# Editing a nanobody against a tRNA adenosine deaminase-associated protein

The starting design was a 112-residue nanobody, modelled against helices and loops of a tRNA adenosine deaminase-associated protein from Micromonosporaceae. Every structure and outcome here was computed, and none was measured in an experiment.

Target sequence: MSYFAAAVVRDAGGWTAAEVNLRGVTDVDEVADRLRDVEPDADLSLLFVEADDAYLVILRLDEGEDLRVFGSDSAYAEESRLGALLVGDLKGSVTGFDDTEEPRPGTGTADDDSEQPAVDPEADPVGDADILADLGIPAQRLLRLCAHEGMLPADVTSEVCQVLGCADEVEELRGI

Starting design: EVQLVESGGGLVQAGGSLRLSCVASGITISNDALAWYRQPPGNERDWVATIDGDDTFYADSVKGRFTVSRDNAKNTLYLQMNSLEPEDTATYYCWDYDNKIWGQGTLVTVSS

Co-folded model of the target and the binder:
């Protein structure tokens, strides 16, 4: 299982992006340490881990603290050691869609059957789906992006970074 | 030509109100997820509000004072801004998540 890990960090001077090496990490706290080390004075640090064109994990630190984690699909934990490390202990994502609502019997959000969402209902997002809500990507939107048919993890990262204003910085890391 | 054009900005006293408009041309925004962002002078762009279907979302700093809405017949996104504060001074941009385009911005200045 291969991955690409990019940090975007914000300080008084704006956004900076750096590739982060996750080789040898043994737990999520060590991943957080490496993210923090990109810019210790950052007021916001995000790490996007994109695995095998299939899985996205977002880690967030606020002022180097308060680690938050979101994974696009819990299946990543079963397919790699890094996946198990990042998302293996996370619980299913509950968001602006109140998970305490009854199963939508018979409706399935299908009031207009011609407009099926391009969302994979088999996706099992985990962790904090509100991880980007204060940045303009409410949980509902993040979940749709991650489950949208034809969207790769890199596409989701790009869209997030476009609204944050740091997309060019991340694209430079990819060498494009 | 595909574009989003904001209007309605201007100078207003603290406590006042403004309504911003974002008119789309070359695309139809009726089913799109849309947002307002703002960039205070010398600062990064901050999220303000999002509308996605019937759902609306607001930054904590504007909740209860600002209302996002749309008029599909006019292909227009709105931001009603009430109880304006000097901290609301910024260039306001609209964003279309689905077409991935920004507007050009409209300046709002709130004086004390």

Residues are numbered sequentially along each chain, not by an antibody scheme. The binder's framework supplied much of the interface. Trp47 lay against target Asp134, Leu135 and Gly136, and Tyr37 hydrogen-bonded to the Leu135 backbone. Binder Tyr37, Trp95, Tyr97 and Trp102 gathered around target Val163, while binder Asp52 and Asp98 formed salt bridges with target Arg144 and Arg141, respectively.

Each trial made one edit to the working design, the best binder so far.

## Trial 1: Phenylalanine in place of Thr50

Phenylalanine at this CDR2 position gave a large predicted loss. Thr50 had only grazed target Gly136 and Pro138, and the variant could not be placed reliably on the target. There may have been too little room for a ring.

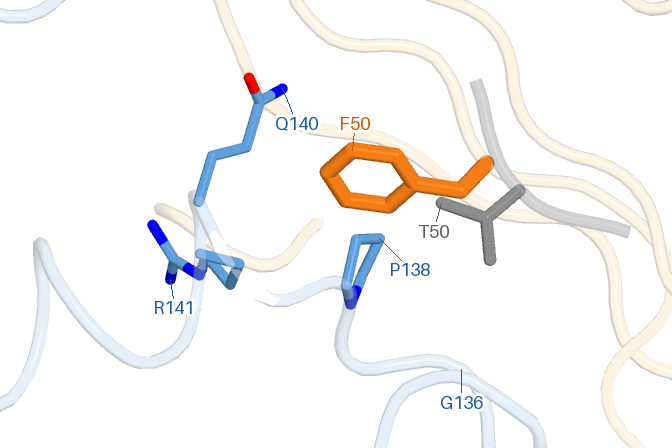
Phenylalanine (orange) in place of Thr50 (gray), with target Gly136, Pro138, Gln140 and Arg141 in blue. Dashes in these pictures mark polar contacts in a single prediction; the description keeps to bonds found in a majority of the models.

## Trial 2: Leucine in place of Tyr97

With leucine at this CDR3 position, the nanobody was predicted to bind far worse. Tyr97 had hydrogen-bonded to the backbone of target Gly136 and rested against Arg141 and Val163. No dependable pose emerged with leucine, which perhaps could not replace the ring's broad, flat surface.

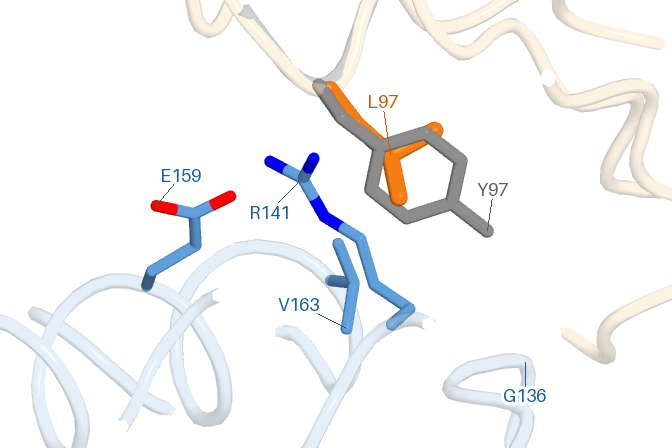
Leucine in place of Tyr97, overlaid on the earlier pose, with target Gly136, Arg141, Glu159 and Val163.

## Trial 3: Tryptophan in place of Asp52

Tryptophan here in CDR2 was predicted to be strongly deleterious. The edit removed the salt bridge to target Arg144 and left the binding pose uncertain, so the effects of lost charge and added bulk could not be separated.

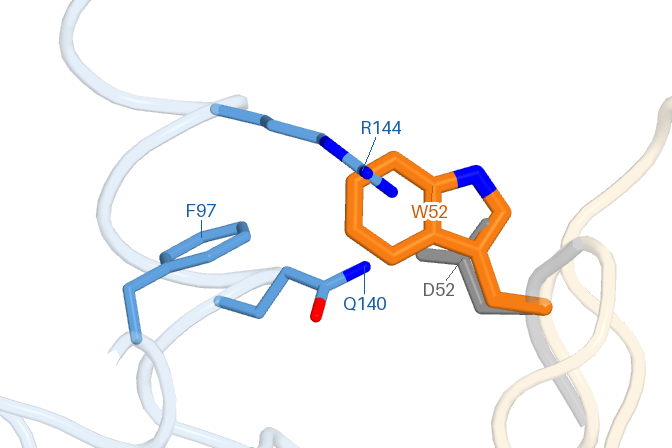
Tryptophan in place of Asp52, overlaid on the earlier pose, with the target's own Phe97, Gln140 and Arg144.

## Trial 4: Serine in place of Asp52

Serine brought a predicted loss, again without a reliable pose. Its short, neutral side chain may have offered little in exchange for the bridge to target Arg144.

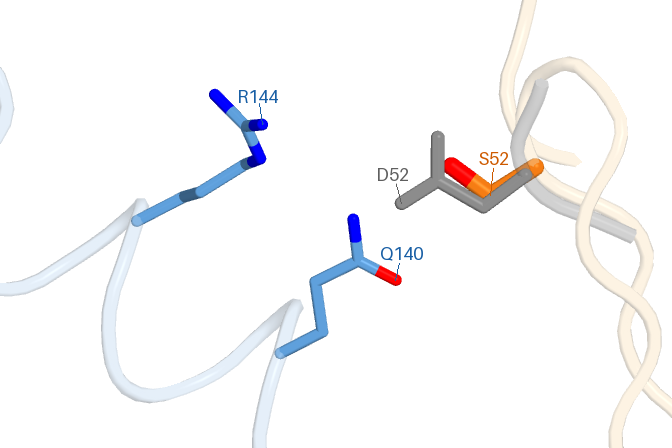
Serine in place of Asp52, with target Gln140 and Arg144.

## Trial 5: Glycine in place of Asp52

The glycine variant was predicted to bind far worse. It had no side chain to meet target Arg144, and no convincing complex emerged. Glycine may also have loosened the loop.

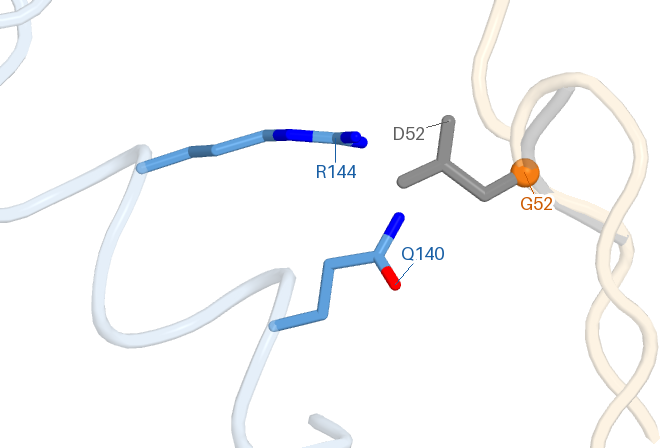
Glycine in place of Asp52, overlaid on the earlier pose, with target Gln140 and Arg144.

## Trial 6: Isoleucine in place of Asp52

Isoleucine was predicted to be beneficial and entered the working design. It traded the bridge to target Arg144 for packing against Gln140, while binder Tyr97 lost contact with target Val163. Charge at position 52 was therefore dispensable. A medium-sized, branched side chain plausibly filled space that serine and glycine left empty and tryptophan overfilled.

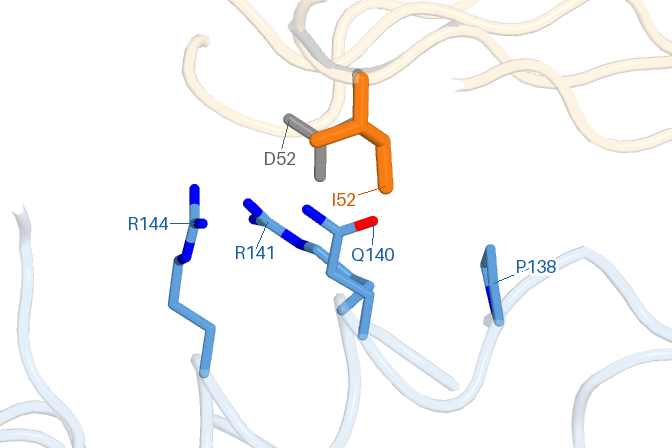
Isoleucine in place of Asp52, with target Pro138, Gln140, Arg141 and Arg144.

## Trial 7: Aspartate in place of Ala33

Aspartate at this CDR1 position produced a predicted gain and was carried forward with Ile52. Alanine had only brushed target Arg141, whereas aspartate formed salt bridges with both Arg141 and Arg144. Binder Tyr97 also regained contact with target Val163. The benefit probably came from pairing one carboxylate with two arginines, including the one left unpartnered by the previous edit.

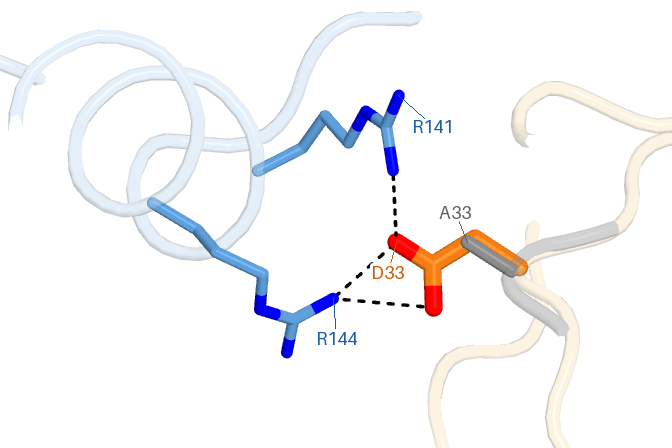
Aspartate in place of Ala33, with target Arg141 and Arg144.

## Trial 8: Histidine in place of Asp55

Histidine at this CDR2 site was predicted to be deleterious. Both the old and new side chains made only marginal contact with target Gln140, so the contacts did not explain the loss.

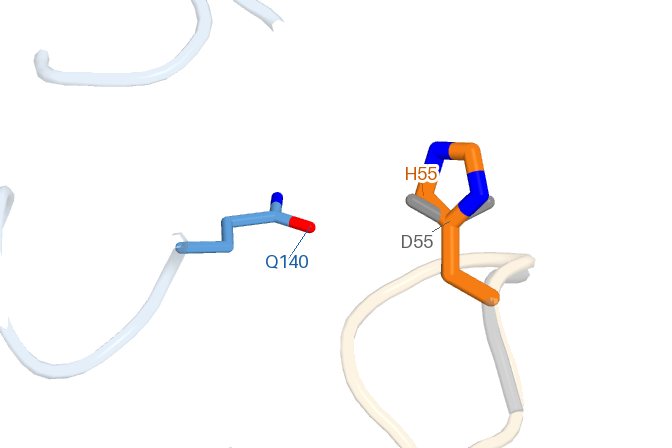
Histidine in place of Asp55, with target Gln140.

## Trial 9: Phenylalanine in place of Tyr97

The phenylalanine variant was predicted to bind better and became the working design. Without the hydroxyl, the hydrogen bond to target Gly136 disappeared. The ring stayed against target Arg141 and met Ile137 and Glu159 instead of Val163. Meanwhile, binder Thr50 gained its own hydrogen bond to the Gly136 backbone. Removing the hydroxyl may have let the ring settle better while that backbone still had a partner.

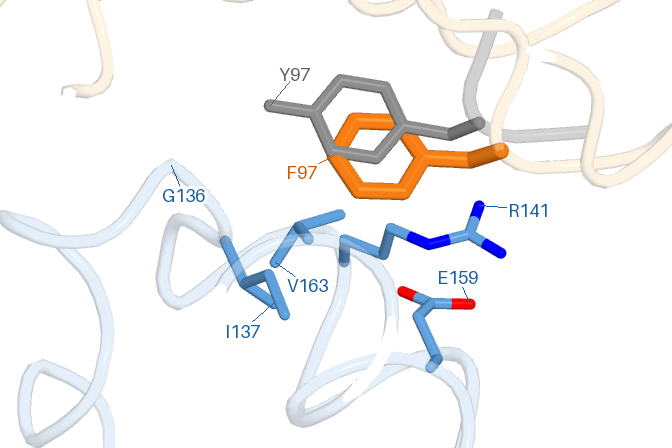
Phenylalanine in place of Tyr97, with target Gly136, Ile137, Arg141, Glu159 and Val163.

## Trial 10: Methionine in place of Asp33

Methionine caused a large predicted loss. It touched target Pro138 and Arg141 but formed neither salt bridge, and binder Phe97 shifted from target Arg141 to Val163. Nonpolar contact appeared a poor substitute for charge pairing here.

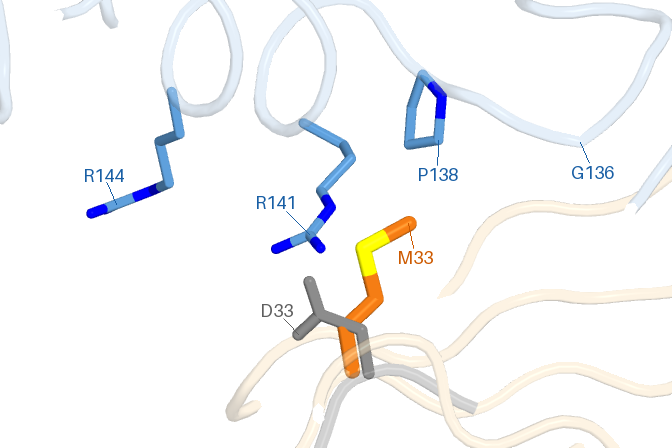
Methionine in place of Asp33, with target Gly136, Pro138, Arg141 and Arg144.

## Trial 11: Aspartate in place of Asn31

A second aspartate in CDR1 was predicted to be neutral and was not kept. Neither residue contacted the target consistently, suggesting that extra negative charge did little without a partner in reach.

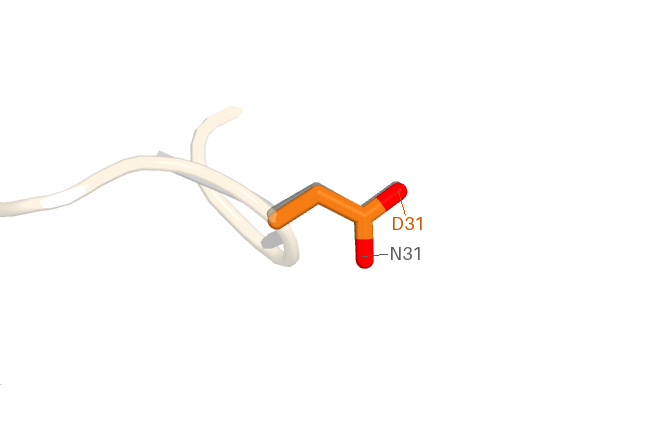
Aspartate in place of Asn31, with no target residue near enough to draw.

## Trial 12: Tyrosine in place of Phe57

With tyrosine at this CDR2 position, predicted binding was about the same, and Phe57 stayed. Both rings lay against target Pro138, and tyrosine added a hydrogen bond to Gln140. That bond may only have repaid the cost of displacing water.

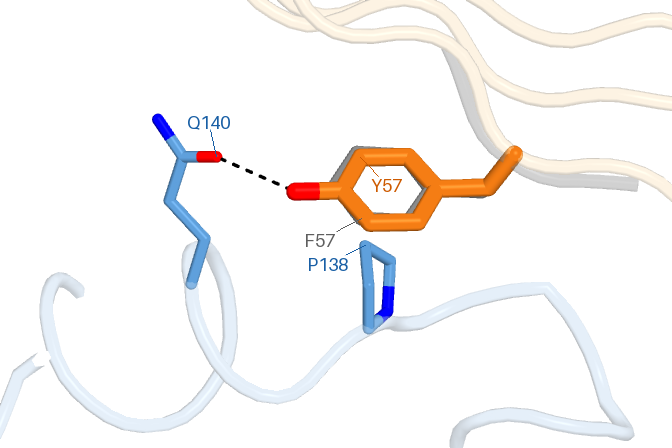
Tyrosine in place of Phe57, with target Pro138 and Gln140.

## Trial 13: Tyrosine in place of Asp33

Tyrosine here was predicted to be strongly deleterious. It leaned against target Arg141 and Arg144 and hydrogen-bonded to the latter, while binder Phe97 gained contact with target Val163. These additions apparently could not offset the missing salt bridges.

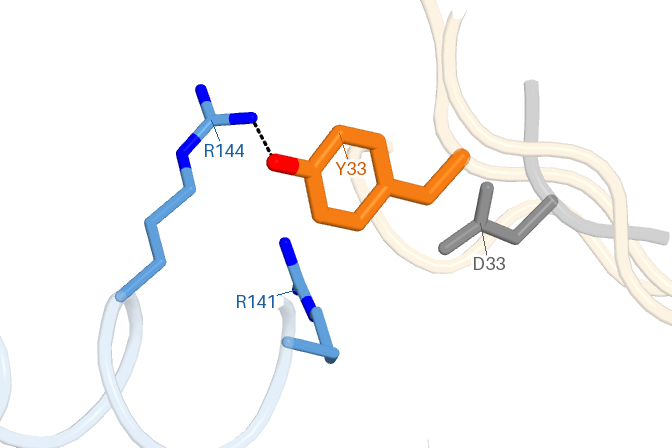
Tyrosine in place of Asp33, with target Arg141 and Arg144.

## Trial 14: Glutamate in place of Asp33

The glutamate variant was predicted to bind far worse. It retained the packing against target Arg141 and both salt bridges, so the contacts did not account for the result. Its longer side chain may have strained the fit, which would make length matter alongside charge.

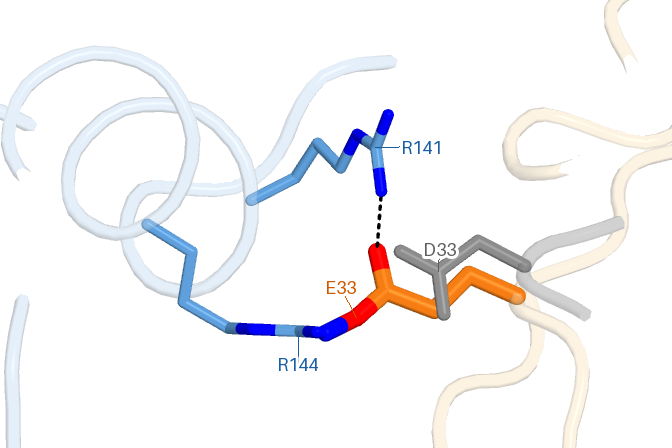
Glutamate in place of Asp33, with target Arg141 and Arg144.

## Trial 15: Asparagine in place of Thr50

Asparagine led to a predicted loss. It preserved the hydrogen bond to the backbone of target Gly136 but gave up the packing against Pro138. Threonine, compact and bearing both a hydroxyl and a methyl group, seemed suited to doing both jobs.

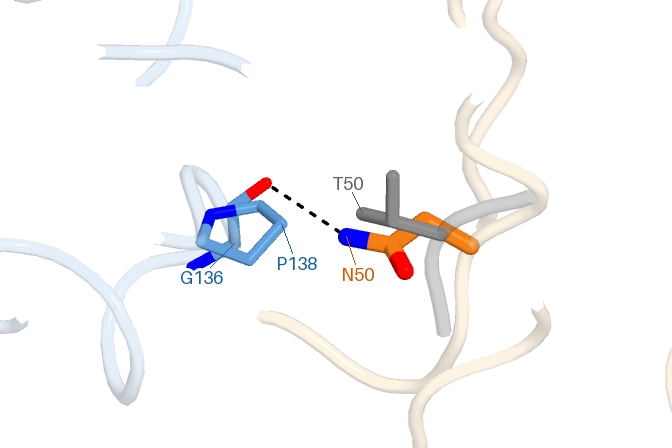
Asparagine in place of Thr50, with target Gly136 and Pro138.

## Trial 16: Glycine in place of Asp33

A large predicted loss followed the edit to glycine. The carboxylate that had bridged target Arg141 and Arg144 was gone, and no trustworthy pose remained, consistent with Asp33 having become an anchor.

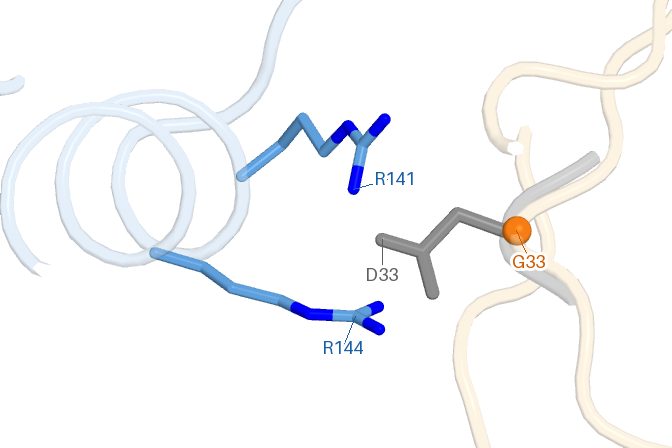
Glycine in place of Asp33, with target Arg141 and Arg144.

## Trial 17: Histidine in place of Phe97

With histidine, the nanobody was predicted to bind worse. The residue stayed against target Arg141, adding a backbone hydrogen bond to it and a hydrogen bond to Glu159, but no longer packed against Ile137 or Glu159. Binder Lys100 also came close to the like-charged target Arg141. Lost packing and charge repulsion may have outweighed the new bonds.

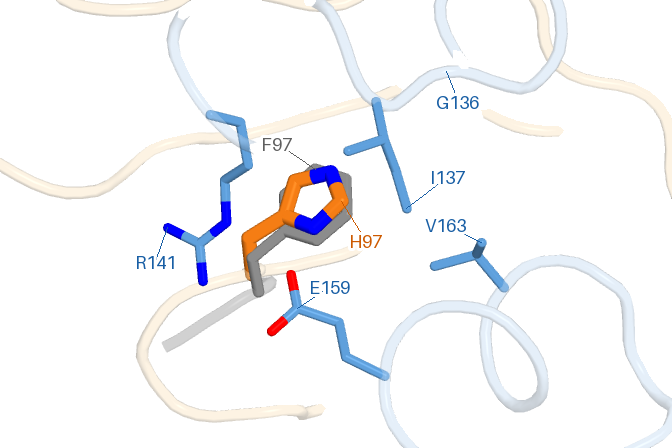
Histidine in place of binder Phe97, with target Gly136, Ile137, Arg141, Glu159 and Val163.

## The final design

The best design carried isoleucine in place of Asp52, aspartate in place of Ala33 and phenylalanine in place of Tyr97. Its interface was modelled with confidence, and it was predicted to bind far better than the start.

Final design: EVQLVESGGGLVQAGGSLRLSCVASGITISNDDLAWYRQPPGNERDWVATIIGDDTFYADSVKGRFTVSRDNAKNTLYLQMNSLEPEDTATYYCWDFDNKIWGQGTLVTVSS

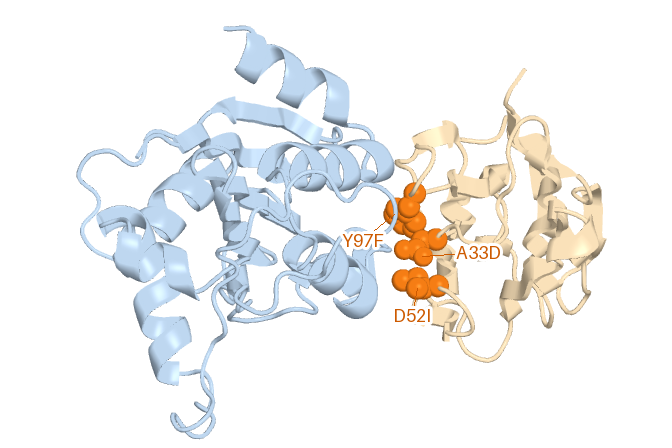
The final complex, with the target pale blue, the binder pale orange and the edited side chains as orange spheres.

## What this target wants from a binder

The predictions favored aspartate at binder position 33, bridging target Arg141 and Arg144, and phenylalanine at 97, against target Ile137, Arg141 and Glu159. In CDR2 they favored compact threonine at 50, meeting target Gly136 and Pro138, and branched, nonpolar isoleucine at 52, against target Pro138, Gln140 and Arg141. Aspartate was preferred to histidine at 55, and either phenylalanine or tyrosine served at 57.

Binder Tyr37, Trp47, Trp95 and Trp102 covered the target surface around Leu135 and Val163, and binder Asp98 paired with target Arg141, although no trial tested these positions.

The predictions argued against replacing Asp33, even with glutamate, and against phenylalanine or asparagine at 50, tiny or very bulky residues at 52, and leucine or histidine at 97. Overall, they favored close-fitting shapes and a precisely placed negative charge over extra hydrogen bonds alone.